# Interface edits in a minibinder against a NifU N-terminal domain protein

The surface covered by the binder combines a helical face bearing hydrophobic and charged side chains, a stretch of β-strands with an exposed tyrosine, and cysteine-containing loops. It belongs to the NIF system FeS cluster assembly NifU N-terminal domain-containing protein from Candidatus Pacearchaeota.

Target sequence: MTHLDLYKEHILDLYKHPHNFGEIENATHKAEAYNSLCGDQIEVSIINEDDKIKDIKFQGYGCAISIAAASMLTDKIKDMPIEKVKRLAKDDVIKMLNIPISPPRLKCALHSLDAIKKALDK

Starting minibinder, 78 residues: SARAEFIRVLNNAGLSEAQKRIFLIQFEVALENEEFRKAGEKVIYNAVRGDAELMGVELTPEVIERVVKRMMKILLRQ

The predicted pose of the binder on its target:
Amino acid sequence: MTHLDLYKEHILDLYKHPHNFGEIENATHKAEAYNSLCGDQIEVSIINEDDKIKDIKFQGYGCAISIAAASMLTDKIKDMPIEKVKRLAKDDVIKMLNIPISPPRLKCALHSLDAIKKALDK
Amino acid sequence: SARAEFIRVLNNAGLSEAQKRIFLIQFEVALENEEFRKAGEKVIYNAVRGDAELMGVELTPEVIERVVKRMMKILLRQ
């Protein structure tokens, strides 16, 4: 089994068993994002406490790359200062996935980042 | 069970084990996610295609459409 195969299996595992899946009822920030090319839909709920991500959850559906990216990204940003989260680059998310991503799938990979930034702008 | 019924569909569809795995993953995710089931055939079709691309598994549009249609019949009874 190659390194690439291990990363792909990890992505499928996060698809089947997503981290931070759900909704926060009394969230301080919420947003929804759609990817019209894939039909993916992701909603994020965030508790901002002391200018940090105290808690975050996401719901929705999509392909494995979209859901795995959301799982990994929500794990990554817990306890992170809000200002730092707002400065996360698209390349940071793509590198996090650690697989080659085809151009049509880039929007899927970045969908959760877009939803998180939208939620924090409100 | 709905899973056993879908496995029979897969076994009768002339698919490789790798191809069956792609569809079974989607079925199990959709079984646990009501919003995904209600989003409909087109969304699940696109998810199957994306996962096949990720795993390097070849599936034609015709095969995906046919199997997803059978999958939806089972999922909507849940």
């Amino acid at each position: 089994m190659t390194h690439l195969d291990l990363y792909k299996e990890h992505i499928l595992d996060l698809y089947k068993h997503p981290h931070n899946f759900g909704e926060i009822e009394n969230a301080t920030h919420k947003a929804e994002a759609y990817n019209s090319l894939c039909g993916d839909q992701i909603e994020v709920s965030i508790i901002n406490e002391d200018d940090k991500i105290k808690d975050i959850k996401f719901q929705g559906y999509g392909c494995a790359i979209s859901i795995a990216a959301a799982s990994m990204l929500t794990d990554k940003i817990k306890d992170m200062p809000i200002e730092k989260v707002k400065r996360l680059a698209k390349d940071d998310v793509i590198k996090m996935l650690n697989i080659p991503i085809s151009p049509p799938r880039l929007k899927c990979a970045l969908h959760s980042l877009d939803a998180i930034k939208k939620a924090l702008d409100k | 069970s709905a899973r056993a019924e879908f496995i029979r569909v897969l076994n009768n569809a002339g698919l490789s084990e790798a191809q069956k795995r792609i569809f079974l993953i989607q079925f199990e995710v959709a079984l646990e996610n009501e919003e995904f089931r209600k989003a409909g055939e087109k969304v699940i079709y696109n998810a199957v295609r994306g996962d096949a691309e990720l795993m390097g598994v070849e599936l034609t549009p015709e095969v995906i459409e046919r199997v997803v249609k059978r999958m939806m019949k089972i999922l909507l009874r849940q």

All structures and outcomes below are computed predictions that have not been checked by experiment. Each candidate carries edits to the baseline, the best binder up to that point, which is initially the starting design.

## 1. E53->H

E53->H is predicted to impair binding severely. In the baseline, E53 on binder helix 4 forms a salt bridge with target R105 and a hydrogen bond with target S102. The candidate cannot be placed reliably on the target, plausibly because a mostly neutral histidine cannot replace the charge pairing.

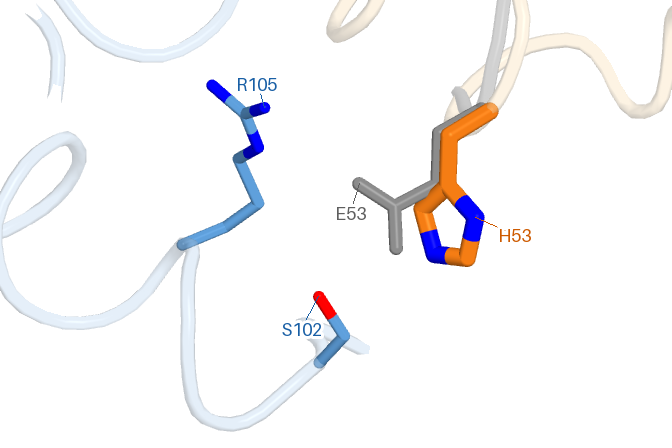
E53->H is overlaid on the baseline pose near target S102 and R105, with the old side chain gray, the new one orange and target residues blue. Each close-up shows one of several predicted models, with close polar atoms joined by dashes; only those that persist from model to model count as bonds in the text.

## 2. R21->K + F36->K + M55->Y

With R21->K + F36->K + M55->Y, predicted binding is much weaker. Binder R21 (helix 2) originally pairs with target E9, F36 (helix 3) rests against target Y61, and M55 (helix 4) against target K8 and L12. No dependable arrangement emerges for the candidate. Charge at position 36 or bulk at 55 could disturb packing, but the effects cannot be separated.

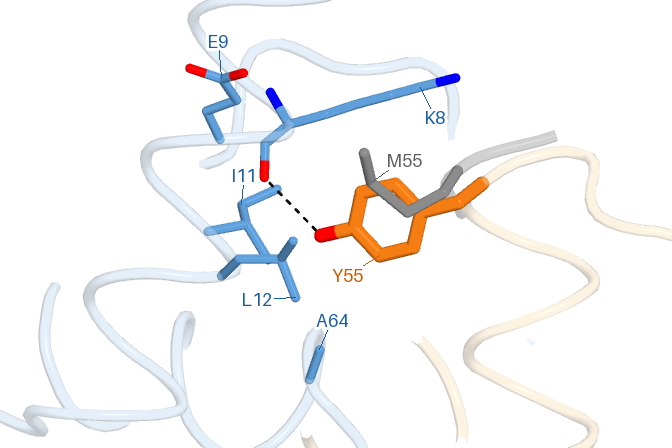
M55->Y is shown with target K8, E9, I11, L12 and A64.

## 3. Q26->W + R49->W + D51->M

The candidate carrying Q26->W + R49->W + D51->M is expected to be a far weaker binder. Baseline Q26 on helix 2 hydrogen-bonds to target Y15; on helix 4, D51 bonds to the backbone of target A64 and R49 lies near the like-charged target R105. The new binding mode is uncertain. Losing polar bonds and adding bulk may together outweigh any relief of charge repulsion.

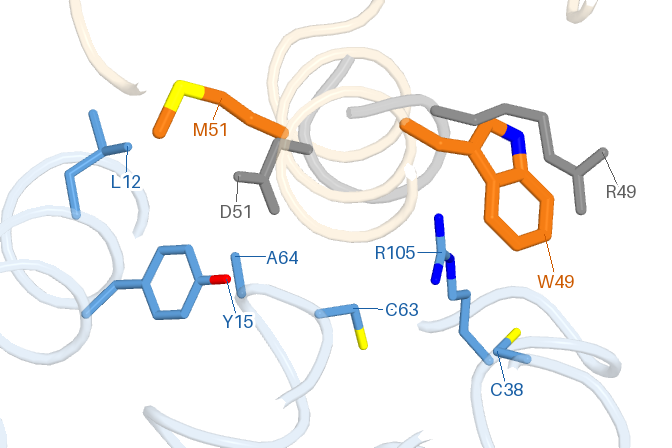
D51->M and R49->W appear with target L12, Y15, C38, C63, A64 and R105.

## 4. V43->A + L54->E

V43->A + L54->E is expected to reduce affinity sharply. On binder helix 4, V43 contacts target Y61, while L54 nestles against target I11, L12 and I65. The candidate has no trustworthy placement. A carboxylate among those hydrophobic groups is probably costly, although shortening the valine may also contribute.

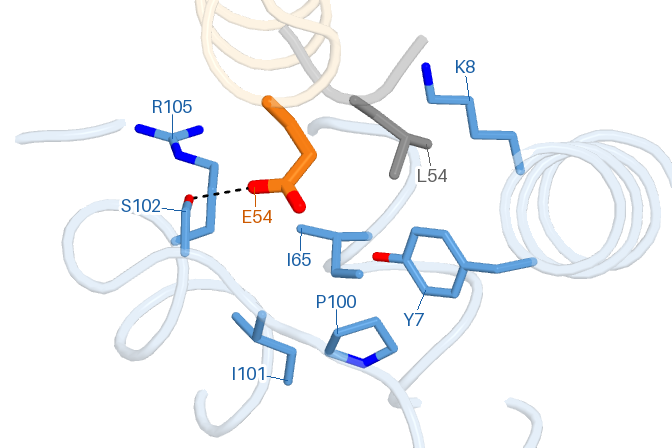
L54->E is drawn among target Y7, K8, I65, I101 and R105.

## 5. A39->W

A39->W leaves predicted binding essentially unchanged. The alanine on binder helix 3 touches target Y61, and tryptophan extends that contact to target G62. Meanwhile, binder Q26 loses its packing against target Y15, so gain and loss may cancel. The edit is not kept.

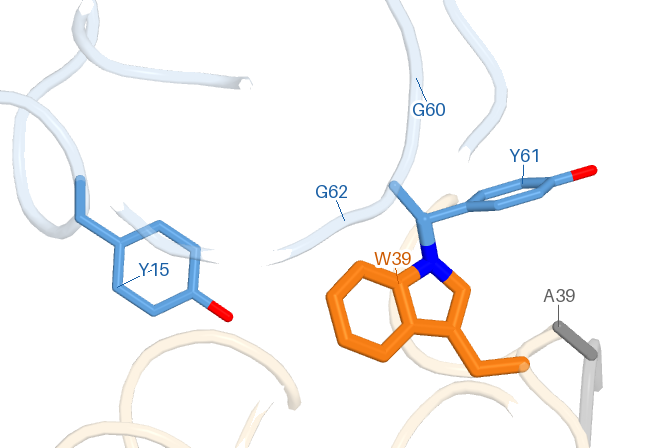
A39->W is shown beside target Y15, G60, Y61 and G62.

## 6. L54->K

Predicted binding is far weaker after L54->K. The leucine contacts target I11, L12 and I65 and makes a backbone hydrogen bond to target K8, whereas the lysine candidate finds no well-defined position. Together with candidate 4, this suggests that the hydrophobic patch accepts neither charge.

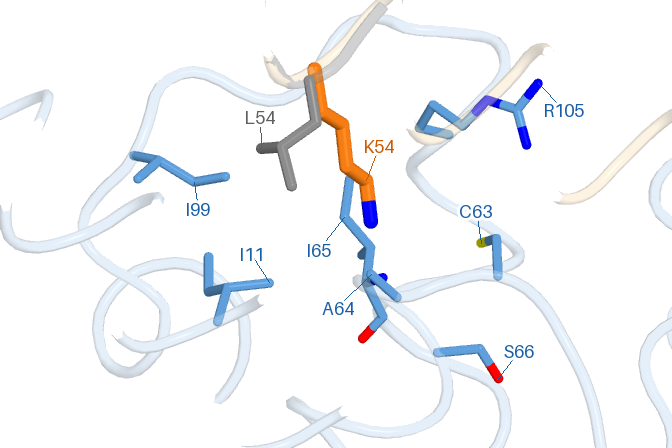
L54->K is overlaid on the baseline pose among target I11, A64, I65, I99 and R105.

## 7. V29->L + R49->K

The pair V29->L + R49->K is predicted to impair binding greatly. Binder V29 on helix 2 lies against target Y15 and K16, and binder R49 is near target R105. Both edits preserve chemical character, yet the modelled complex becomes unreliable. Leucine may fit poorly in the valine's space, but this candidate alone cannot assign the cause. The starting design remains the baseline.

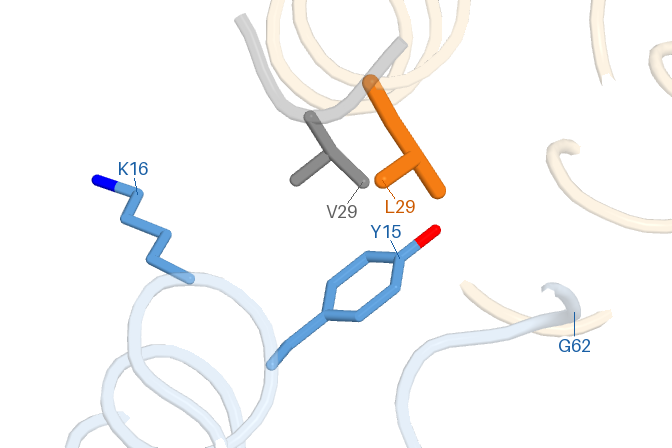
V29->L appears with target Y15, K16 and G62.

## 8. E35->D + R49->K + M55->Q

E35->D + R49->K + M55->Q is predicted to improve binding, and the candidate becomes the baseline. D35 on binder helix 3 stays against target Y61, while Q55 keeps target L12 but loses target K8. Binder K49 only grazes target R105, which may ease repulsion. Elsewhere, binder V43 gains contact with target G39, but binder D51 and E53 lose their hydrogen bonds to target A64 and S102, respectively.

These mixed changes do not clearly explain the gain. The tolerance of K49 here does point toward V29->L as the likelier problem in candidate 7.

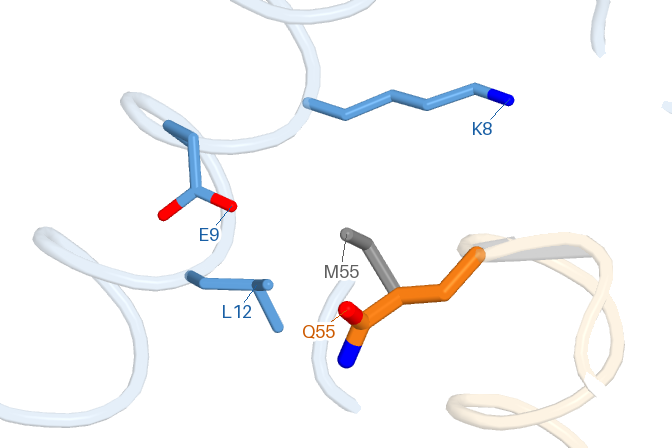
M55->Q is shown with target K8, E9 and L12.

## 9. I25->K + F36->E

I25->K + F36->E is expected to give a much weaker binder. In the baseline, I25 on helix 2 leans on target Y15 and K16, and F36 on target Y61. The candidate's contacts cannot be assigned with confidence. Both edits put charge into packing positions, and the new lysine might also be repelled by target K16.

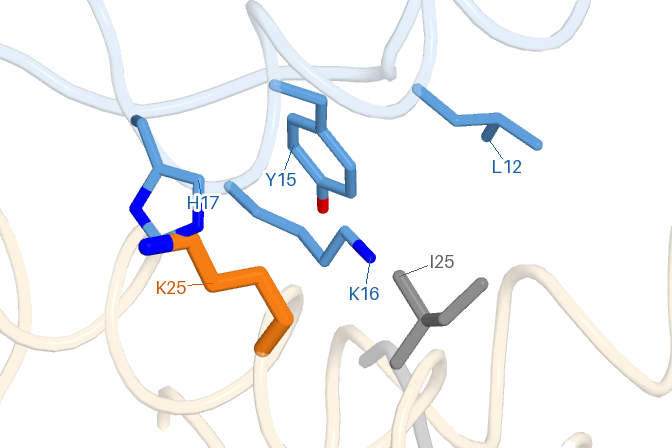
I25->K is overlaid on the baseline pose beside target L12, Y15, K16 and H17.

## 10. N33->D

A large reduction in affinity is expected from N33->D. N33, in a binder loop, hydrogen-bonds to the backbone of target G60, and with aspartate no convincing complex is obtained. The side chains are nearly identical in shape, so the likely cause is loss of the amide's hydrogen-bond donor or the cost of placing a charge against the backbone.

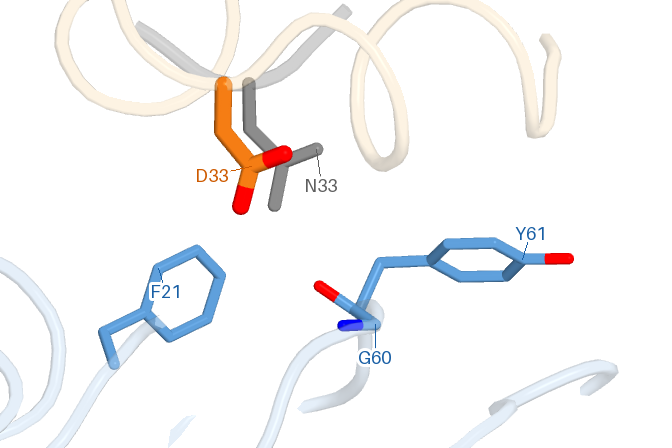
N33->D is overlaid on the baseline pose near target F21, G60 and Y61.

## 11. D35->R + Q55->M

With D35->R + Q55->M, predicted binding is stronger. Binder R35 retains packing against target Y61 and adds a salt bridge to target E43 and a hydrogen bond to target Q59. Its length and positive charge appear well matched to these strands. The restored M55 regains target K8, so either edit may contribute.

Elsewhere, binder A47 meets target C63, and binder D51 and L54 recover their contacts with target A64 and I11, while binder N46 loses a hydrogen bond to the backbone of target C38. Both edits are carried forward.

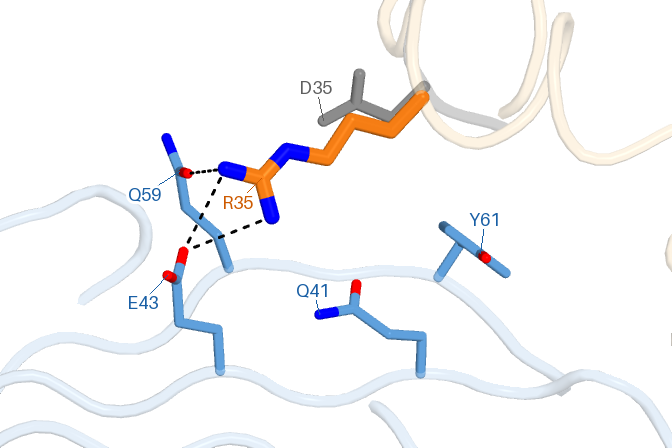
D35->R is drawn with target Q41, E43, Q59 and Y61.

## 12. V43->L + A47->F

V43->L + A47->F is predicted to impair binding. On binder helix 4, L43 touches target G39 and Y61 just as valine does, and F47 adds target G62 to the alanine's contact with target C63. However, binder D51 loses its bond to target A64, and binder L54 loses target I11. The larger side chains may nudge the helix out of place.

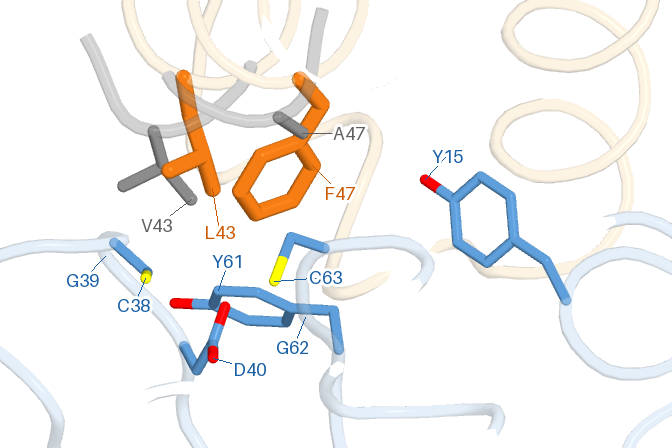
A47->F and V43->L appear with target G39, Y61, G62 and C63.

## 13. A47->I + D51->Y

The candidate with A47->I + D51->Y is expected to be a far weaker binder. Binder I47 reaches target G62 as well as C63, and Y51 trades the hydrogen bond to target A64 for packing against target L12, Y15 and A64. Despite gains at binder R35 and L54, the salt bridge from binder R21 to target E9 disappears, as does the contact of binder V29 with target K16. Added bulk on helix 4 may be displacing helix 2.

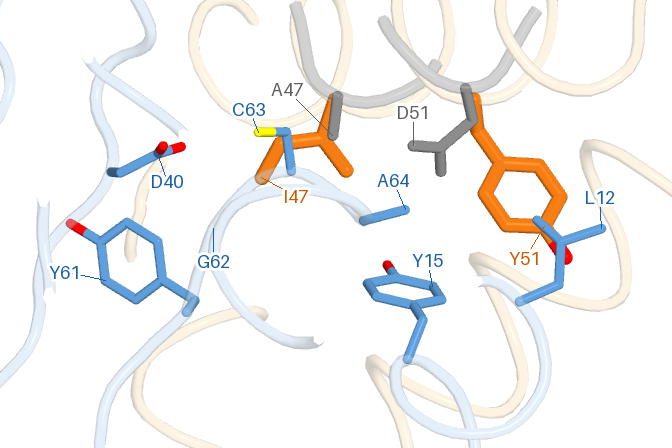
D51->Y and A47->I are shown with target L12, Y15, G62, C63 and A64.

## 14. D51->N

D51->N is expected to enhance affinity. Asparagine keeps the hydrogen bond to the backbone of target A64, though not the packing against it, and binder R35 gains a hydrogen bond to target Q41. A neutral amide is probably easier than a carboxylate to shield from water at this partly hydrophobic site. The edit joins the baseline.

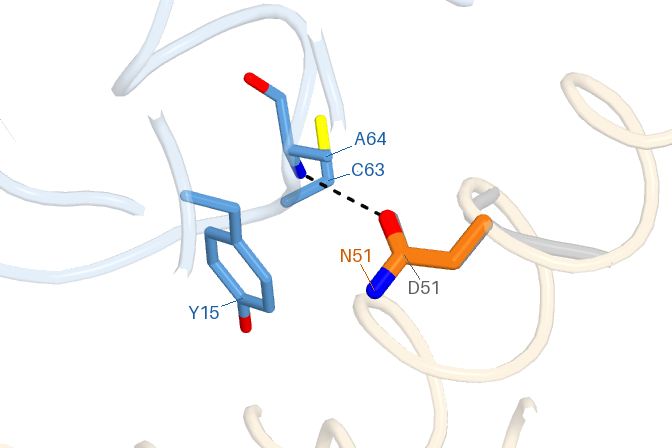
D51->N is drawn beside target Y15, C63 and A64.

## 15. F36->Y + N51->I

Predicted binding is about the same with F36->Y + N51->I. Binder Y36 preserves packing against target Y61 and G62, adds target Y15, and hydrogen-bonds to both that tyrosine and the G62 backbone. Binder I51 exchanges the bond to target A64 for contact with target L12 and Y15, while binder M55 loses target K8. The changes may offset one another, and neither edit is retained.

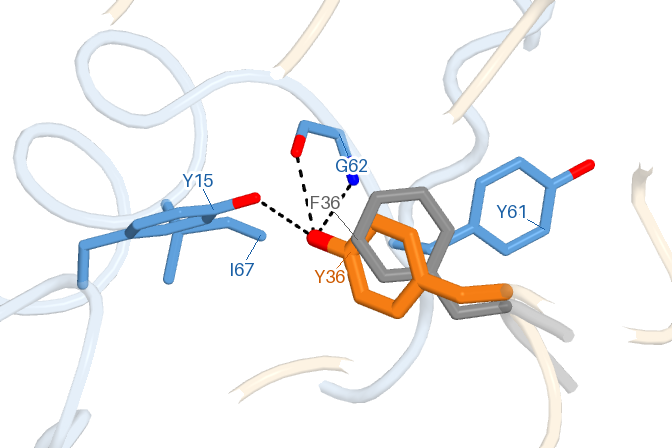
F36->Y appears with target Y15, Y61, G62 and I67.

## 16. G50->H

G50->H is expected to have little effect on affinity. The glycine on binder helix 4 makes only marginal contact with target R105, whereas histidine hydrogen-bonds to it and lies against both it and target C63. Binder R35 loses its bond to target Q41, perhaps balancing the gain. The baseline stands.

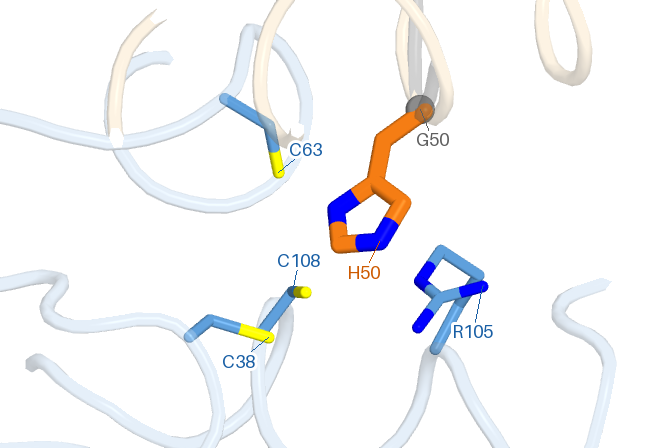
G50->H is shown among target C38, C63, R105 and C108.

## 17. F36->S + G50->K

F36->S + G50->K is predicted to bind about as well as the baseline. Binder S36 still touches target Y61 but loses target G62. Binder K50 forms a salt bridge with target D40 and runs alongside target C63, R105 and C108. Binder K42 also gains a hydrogen bond to the backbone of target L37, and binder N51 packs against target A64. These additions may compensate for the missing aromatic ring. Neither edit is adopted.

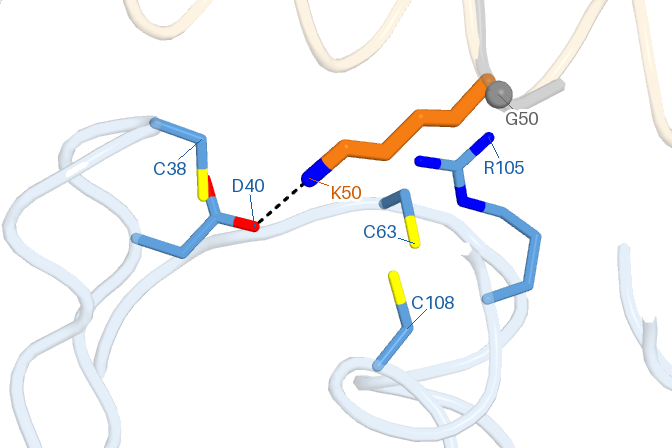
G50->K is drawn with target C38, D40, C63, R105 and C108.

## The resulting design

The best design overall is candidate 14, which differs from the start by E35->R + R49->K + D51->N. Its predicted binding is much stronger than that of the starting design, and its interface is modelled with confidence.

Final sequence: SARAEFIRVLNNAGLSEAQKRIFLIQFEVALENERFRKAGEKVIYNAVKGNAELMGVELTPEVIERVVKRMMKILLRQ

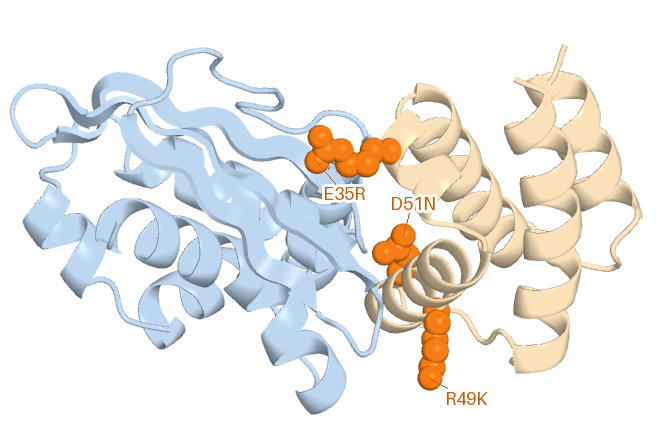
The final complex shows the target in pale blue and the binder in pale orange, with side chains that differ from the start as orange spheres.

## What the target wants from a binder

Against the target's helical face around I11, L12 and Y15, the predictions favor hydrophobic side chains at binder positions 25, 29, 54 and 55. The evidence is clearest for L54, while position 55 also accommodates glutamine. Alongside them, binder R21 pairs with target E9 and binder Q26 bonds to target Y15. Binder F36, A39 and V43 surround target Y61, with some latitude: position 39 accepts tryptophan, and position 36 accepts tyrosine or serine in combination with other edits.

Among polar contacts, single edits support an amide at binder 33 for the backbone of target G60, another at 51 for the backbone of target A64, and glutamate at 53 opposite target R105. Arginine at 35, reaching target Q41, E43 and Q59, and lysine at 49 are also favored, although neither is tested alone.

The predictions argue against charge at binder 54 and, less directly, at 25 and 36. Combined edits likewise discourage enlarging positions 29 and 47. Extra contacts from positions 39 or 50 bring no clear predicted benefit, so the favored binder preserves its existing hydrophobic fit and matches the neighboring polar groups without crowding helix 4.